Scientist: A methionine juts from a helix at the heart of this site, with a strand edge nearby. The target is an antibiotic biosynthesis monooxygenase from Actinomycetes: MIDSGEADGLLLVAVVDMSPGDPARGKQYEDAVLALLPRHGGTLQQRLHSTDARSEVHVIRFESRAGYNTFMSDPDRLSLRASFAEAAPTTRVIEVAEPHI

The binder is a nanobody, numbered sequentially rather than by an antibody scheme, and it starts as: QLQLVESGGGLVQAGGSLRLSCTASGFAFVMGWFRQGPGKEREFVASIRVSDGITYYADSVKGRFTISRDNAKNTLYLQMNSLKSEDTAVYYCAAEGFRGSTFGDLKLYWGKGTRVTVSS

Co-folded model of the target and the binder:
């Protein structure tokens, strides 16, 4: 089994709850935030949503933990959160792993 | 669980200076200042990454405002020089972090704000 060089990479699951606000605005927020990922070596590997649009699950890979850190401190991301204020979805972030084949 | 308390606002003449402070009682990976002027949306002013101190500024304040953080006092500062009437706003301290870890429930915390009025 050859390691792809992702040894210090980061695999995350974000569980997104749209309940604080309107689901359409929550989706608009998430669309804008996820668009920032490539700037930081991040890739949205999968985006799942509940059939009632109240929740989303995102599988996100960062090439490095440094990329994750720059994404989280990106002023464009912070400005988006501020502009949506109480309407921004709530998010739980979990570090995960997958077995290699 | 993160508490933010701002101070240092007031009335100042154009061209003057003020220093805002924000005392934090918790862990964050990024801290910053936002402001909301009369009839305007809340806008980004400046931020600092806690891990390494890298700073970011809105174009409208570059060269005039300086953000800094004193780790020993757990205090965020905004030094505002060469103030203009358009800097009149309520300034909010903001911090984003996870409860007690680098992952988990992501929270953006706000202070109550401190008013800055710049008279011409």
């Amino acid at each position: 089994m050859i390691d792809s060089g992702e040894a210090d990479g980061l695999l995350l699951v974000a569980v997104v709850d749209m309940s604080p606000g309107d689901p359409a605005r929550g989706k608009q927020y998430e669309d804008a935030v996820l668009a920032l990922l490539p700037r930081h070596g991040g890739t949205l590997q999968q985006r799942l949503h509940s059939t009632d649009a109240r929740s989303e699950v995102h599988v996100i890979r960062f090439e490095s933990r440094a990329g994750y850190n720059t994404f989280m401190s990106d002023p464009d991301r912070l400005s988006l959160r501020a502009s949506f204020a109480e309407a921004a979805p709530t998010t739980r972030v979990i570090e995960v792993a997958e077995p290699h084949i | 669980q993160l508490q933010l308390v701002e101070s240092g606002g007031g009335l100042v003449q154009a061209g003057g200076s003020l220093r805002l402070s924000c005392t934090a009682s918790g862990f964050a990976f990024v801290m910053g200042w936002f402001r909301q002027g009369p009839g305007k949306e809340r806008e980004f002013v400046a931020s600092i990454r806690v891990s390494d101190g890298i700073t970011y500024y809105a174009d409208s304040v570059k060269g005039r405002f300086t953000i800094s953080r004193d780790n020993a006092k757990n205090t965020l500062y905004l030094q505002m020089n060469s103030l203009k009437s358009e800097d009149t706003a309520v300034y909010y301290c903001a911090a984003e972090g996870f409860r007690g870890s680098t992952f988990g429930d992501l929270k953006l915390y706000w202070g109550k704000g401190t008013r800055v009025t710049v008279s011409s």

Colleague: All the structures and outcomes here come from computation, and none is measured. Each round mutates the parent sequence, meaning the best design so far, and only an improvement is carried forward.

Scientist: The binder's Tyr56 rests against the target's Pro75. How would you classify the effect of Tyr56His on affinity: enhancing, neutral or detrimental?

Colleague: Detrimental, by prediction. Histidine still meets Pro75, but the binder's Phe34 loses the target's Ser79. The smaller, more polar ring may cover the proline less well.

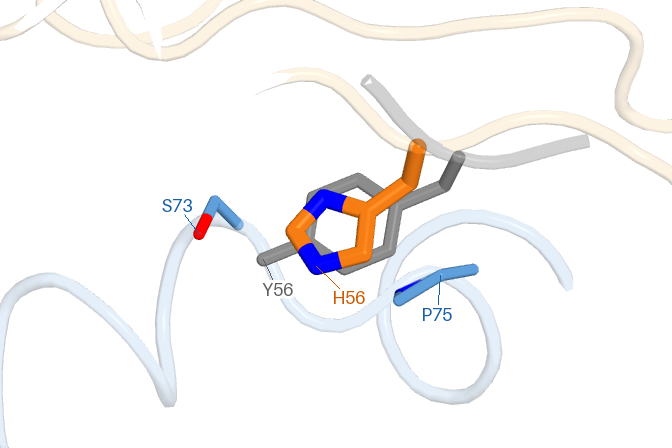
Tyr56His near the target's Ser73 and Pro75, with the old side chain gray, the new one orange and target residues blue. These views use one predicted model apiece and draw its polar contacts as dashes; the text follows the consensus of the predictions, so the two can differ.

Scientist: The binder's Glu96 forms salt bridges with the target's Arg77 and Arg81. Does Glu96Gln improve binding, or is it a liability?

Colleague: It's predicted to be a serious liability. Glutamine only grazes those arginines and the target's Met72 and Leu78. It is nearly the same size as glutamate, so the missing negative charge is the likely cause.

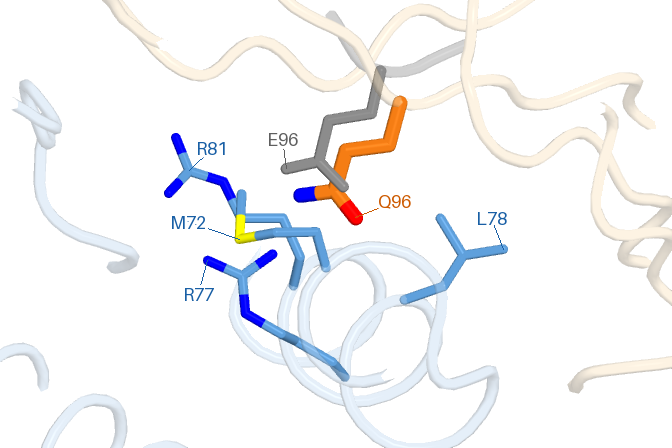
Glu96Gln with the target's Met72, Arg77, Leu78 and Arg81.

Scientist: The binder's Leu108 lies against that same Arg81. Describe the predicted consequence of Leu108Tyr.

Colleague: Decline. Tyrosine keeps the contact, while the binder's Phe98 reaches the target's Met72 and the backbone of binder Thr102 hydrogen-bonds to target Tyr68. However, the salt bridge from binder Asp105 to target Arg92 disappears. Perhaps accommodating the ring shifts the loop at a net cost.

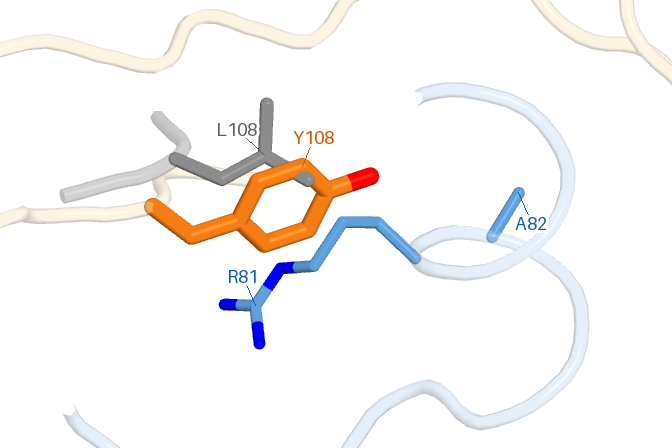
Leu108Tyr beside the target's Arg81 and Ala82.

Scientist: The binder's Arg49 touches the target's Ser73 and hydrogen-bonds to it. Should Arg49His be avoided?

Colleague: No, it boosts predicted binding and enters the parent sequence. His49 instead sits against the target's Asn69 and hydrogen-bonds to it, and the binder's Asp52 bonds there too. Binder Ser47 gains a hydrogen bond to the Ser73 backbone, and binder Val30 meets target Met72. This closer fit along the helix seems to outweigh lost contacts between binder Phe98 and target Val93, and between binder Phe103 and target Leu10 and Leu12.

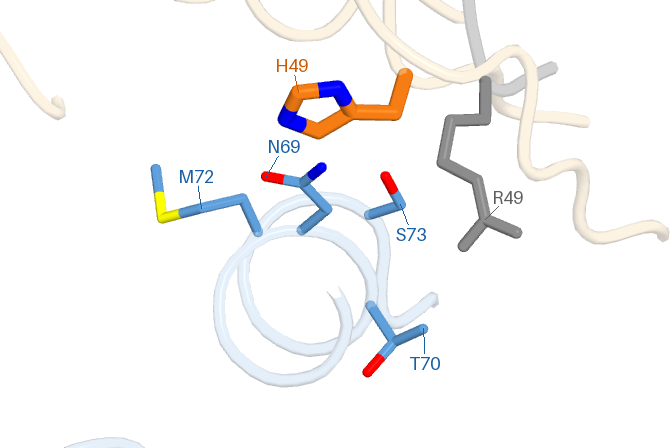
Arg49His with the target's Asn69, Thr70, Met72 and Ser73.

Scientist: The binder's Tyr56 now covers the target's Ser73, Asp74 and Pro75. Can you tell me whether Tyr56Val damages the interface?

Colleague: Yes, predicted binding suffers badly. No reliable placement of the binder emerges, so there are no new contacts to interpret. A short, branched side chain probably cannot span the surface that the ring covers.

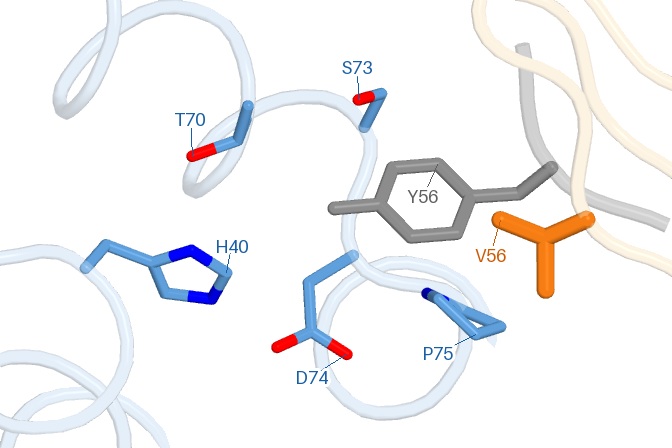
Tyr56Val near the target's Ser73, Asp74 and Pro75.

Scientist: The binder's Phe29 leans on the target's Met72. Is Phe29Met enhancing, neutral or detrimental?

Colleague: Enhancing, in the prediction, so it joins His49 in the parent sequence. Met29 leans on the same methionine, and the contacts alone don't explain the gain. A flexible hydrophobic chain may settle there more easily than a rigid ring.

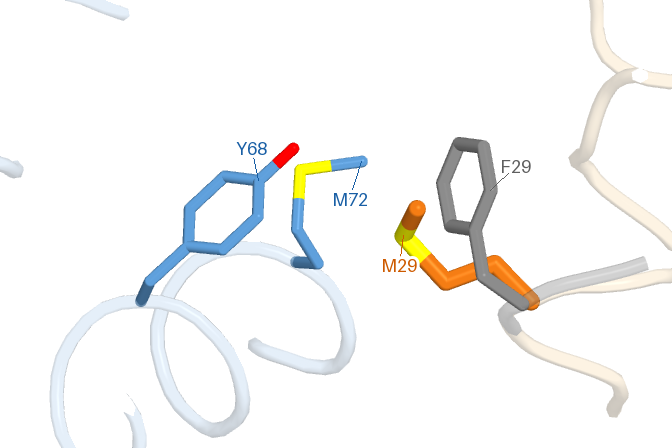
Phe29Met beside the target's Tyr68 and Met72.

Scientist: In this parent sequence, the binder's Tyr56 touches the target's Ser73 and Pro75. Is Tyr56Phe an improvement or a liability?

Colleague: Neither; it's predicted to be neutral, and tyrosine stays. Phenylalanine keeps those contacts and adds the target's Thr70. Set beside histidine and valine, this suggests that the six-membered ring matters and the hydroxyl is dispensable.

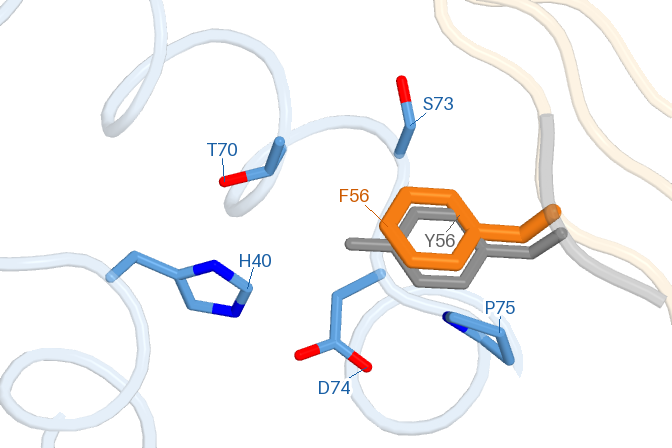
Tyr56Phe with the target's Thr70, Ser73 and Pro75.

Scientist: The binder's Phe103 now rests on Ile94, in the target's strand. What change in binding is expected from Phe103Pro?

Colleague: None. Proline only brushes the target's Arg92 and Val93, and the binder's Leu106 loses contact with Val93, yet the design fares about the same. The aromatic ring apparently contributes little here.

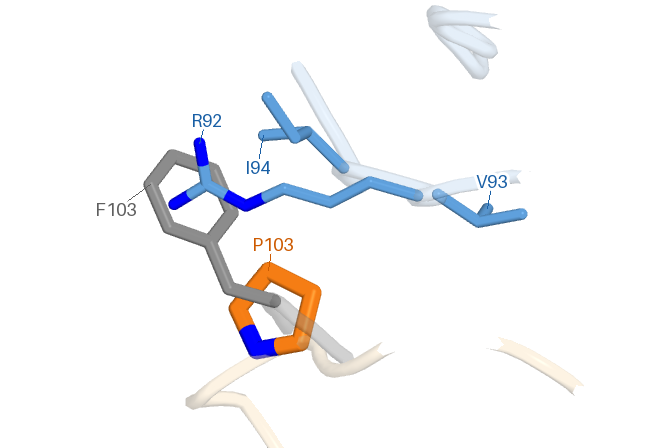
Phe103Pro near the target's Arg92, Val93 and Ile94.

Scientist: So the binder keeps Phe103 against the target's Ile94. Should Phe103Leu be avoided?

Colleague: Not necessarily; it's computed to be neutral, and the parent sequence stands. Leucine still touches Ile94, while binder Leu106 loses its packing against target Thr91. The shape of a nonpolar side chain at 103 seems to make little difference.

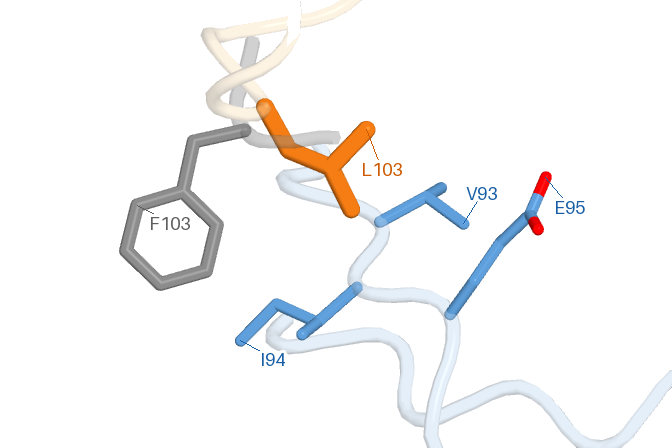
Phe103Leu beside the target's Val93, Ile94 and Glu95.

Scientist: The binder's Ser47 hydrogen-bonds to the backbone of the target's Ser73. Would Ser47Tyr damage the interface?

Colleague: Yes, binding is expected to suffer greatly, and the modelled complex is too uncertain to read contacts from. Tyrosine also has a hydroxyl, but holds it much farther out, and its ring probably has no room where serine approaches the backbone.

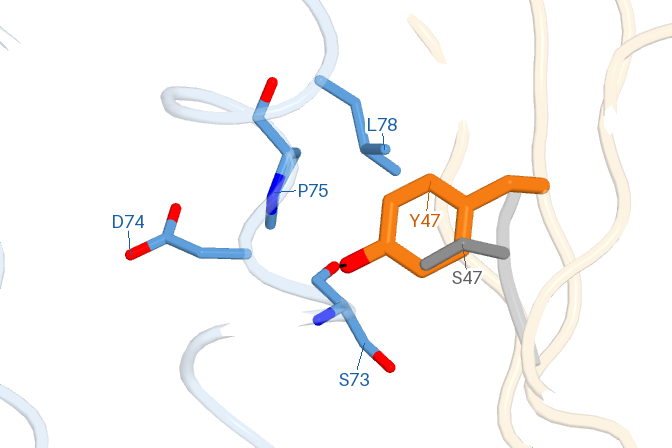
Ser47Tyr with the target's Ser73, Asp74, Pro75 and Leu78.

Scientist: Back at the binder's Phe103, still on the target's Ile94, how would you classify Phe103Gln?

Colleague: As enhancing predicted affinity, so it joins Met29 and His49 in the parent sequence. Glutamine keeps the Ile94 contact and hydrogen-bonds to the backbone of the target's Glu95. Elsewhere, binder Phe44 gains target Leu78 and binder Phe98 regains target Val93, while binder Val30 leaves Leu78 and binder Leu106 loses packing against target Thr91 and Val93. The new hydrogen bond is a plausible reason, since the side chains of phenylalanine, proline and leucine cannot make it.

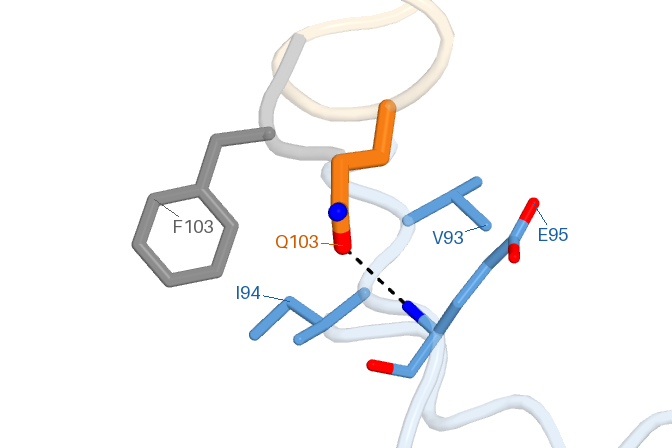
Phe103Gln beside the target's Val93, Ile94 and Glu95.

Scientist: The binder's Leu108 still lies along the target's Arg81. Does Leu108Asp help binding, or is it a liability?

Colleague: Neither, by prediction, so leucine stays. Aspartate forms a salt bridge with Arg81, and binder Tyr56 picks up target Asp74. The charge pair may only repay the lost hydrophobic contact and the cost of shedding water.

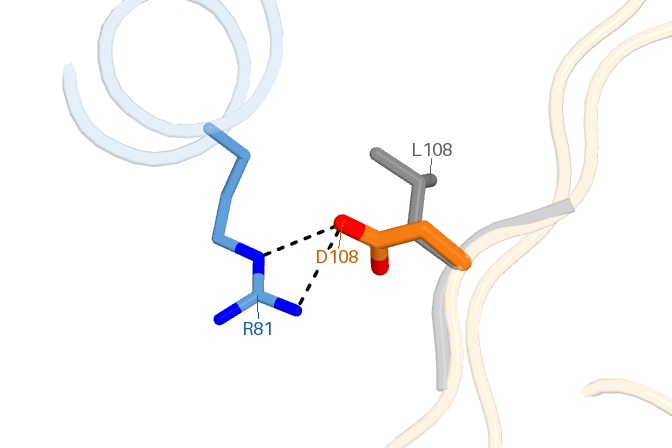
Leu108Asp beside the target's Arg81.

Scientist: The binder's His49 touches and hydrogen-bonds to the target's Asn69. Briefly, what follows from the reversion His49Arg?

Colleague: A steep predicted decline. Arginine returns to the target's Ser73, touching it and hydrogen-bonding to it. Binder Tyr56 bonds to Ser73 too, and binder Glu96 and Gln103 gain contact with target Leu78 and Glu95, respectively. But the binder loses Ser47's backbone bond, Val30's contact with target Met72 and Phe44's with Leu78. Position 49 seems to determine how well its neighbors sit on the helix.

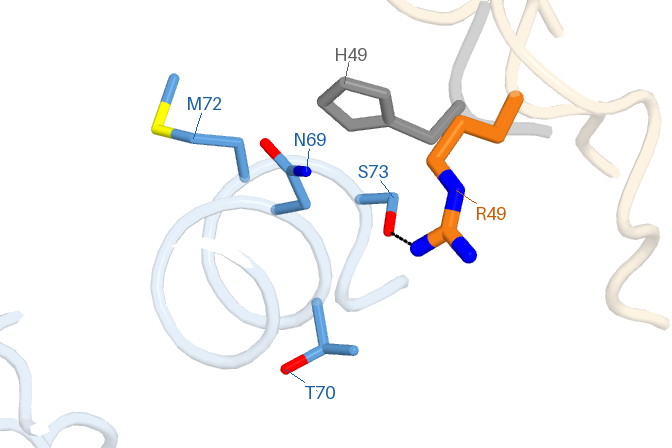
His49Arg with the target's Asn69, Thr70, Met72 and Ser73.

Scientist: The binder's Asp52 also touches and hydrogen-bonds to the target's Asn69. Should Asp52Asn be avoided?

Colleague: Yes, predicted binding drops sharply. Asparagine scarcely reaches Asn69, and binder Phe44 loses target Leu78. Despite the similar shape, a neutral amide is probably a poorer hydrogen-bond acceptor here than a carboxylate.

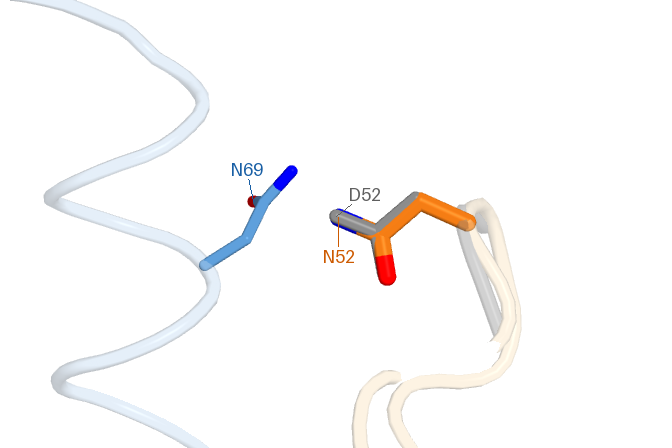
Asp52Asn beside the target's Asn69.

Scientist: The binder's Tyr56 currently lies across the target's Thr70, Ser73 and Pro75. Can you say whether Tyr56Asp harms the interface?

Colleague: Yes, modelled binding suffers heavily. Aspartate keeps only Pro75, although binder Val30 regains target Leu78. A small charged group likely makes a poor cover for this patch, which fits with phenylalanine being the only tolerated replacement among those tried.

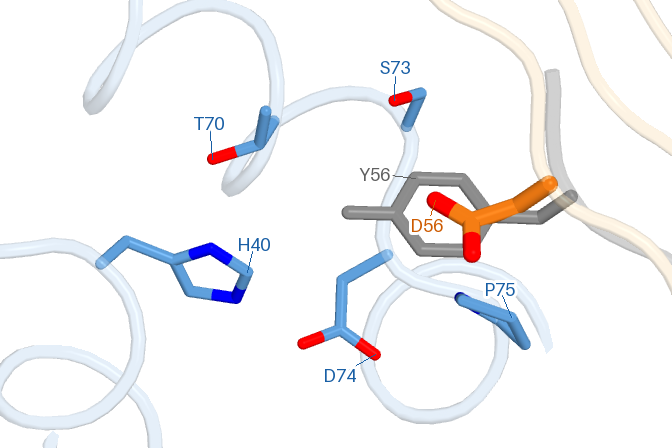
Tyr56Asp near the target's Thr70, Ser73, Asp74 and Pro75.

Scientist: With the binder's Asp52 still bonded to the target's Asn69, is Asp52Gln enhancing, neutral or detrimental?

Colleague: Detrimental, as computed, though less so than asparagine. Glutamine touches Asn69 without the hydrogen bond. Binder Ile54 gains contact with Asn69 and binder Gln103 with target Glu95, while binder Phe44 loses target Leu78. The added contacts may soften the loss, but neither amide replaces the carboxylate.

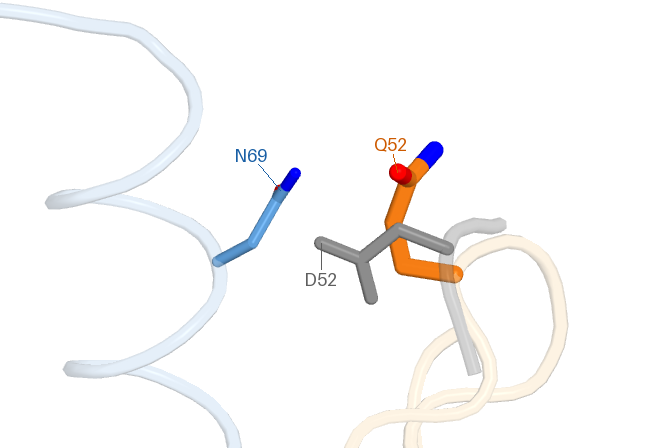
Asp52Gln beside the target's Asn69.

Scientist: The binder's Val30 nestles against the target's Met72 and Ser73. Does Val30Gln improve binding, or is it a liability?

Colleague: It's a major predicted liability. Glutamine hydrogen-bonds to Ser73 and the Met72 backbone, and touches the target's Leu78. Meanwhile, the binder's Ser47 and His49 lose their hydrogen bonds to the target, and its Phe44 leaves Leu78. The longer chain seems to make its own bonds at its neighbors' expense.

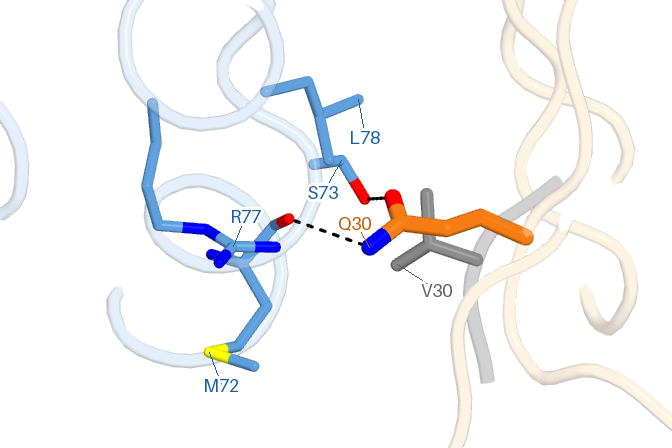
Val30Gln with the target's Met72, Ser73, Arg77 and Leu78.

Scientist: Which design comes out best overall?

Colleague: Phe29Met+Arg49His+Phe103Gln, which is predicted to bind far better than the start and has a confidently modelled interface. Its sequence is: QLQLVESGGGLVQAGGSLRLSCTASGFAMVMGWFRQGPGKEREFVASIHVSDGITYYADSVKGRFTISRDNAKNTLYLQMNSLKSEDTAVYYCAAEGFRGSTQGDLKLYWGKGTRVTVSS

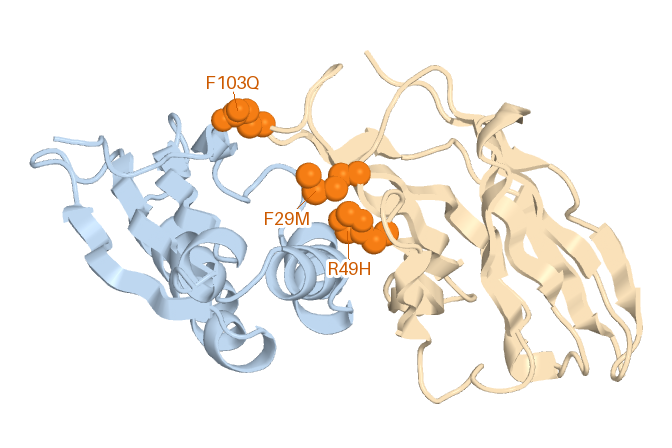
The whole final complex, with the target pale blue, the binder pale orange and the side chains changed by Phe29Met+Arg49His+Phe103Gln as orange spheres.

Scientist: What does this target want from a binder, then?

Colleague: Along the helical surface, the predictions favor a negative charge at binder position 96, facing the target's Arg77 and Arg81. Around the target's Asn69 they favor a hydrogen-bonding cluster, supplied by the binder's His49, Ser51 and Asp52, with a small Ser47 reaching the backbone of target Ser73. The target's Met72 is best met by hydrophobic side chains, a flexible Met29 and a compact Val30, and its Pro75 patch by tyrosine or phenylalanine at binder position 56.

Along the strand, they favor glutamine at binder position 103, which can bond to the backbone of target Glu95. The binder's Gly104 and Leu106 pair backbone to backbone with target Val93 and Thr91, and its Phe34, Phe44, Phe98 and Trp110 add aromatic contacts across the site, though no round tests those positions.

In the binder, the predictions argue against neutral amides at 52 or 96, arginine at 49, a bulky ring at 47, glutamine at 30 and smaller side chains at 56. Position 108 accepts leucine or aspartate but does worse with tyrosine. A new hydrogen bond or salt bridge does not guarantee better predicted binding, so weigh each against the contacts it displaces.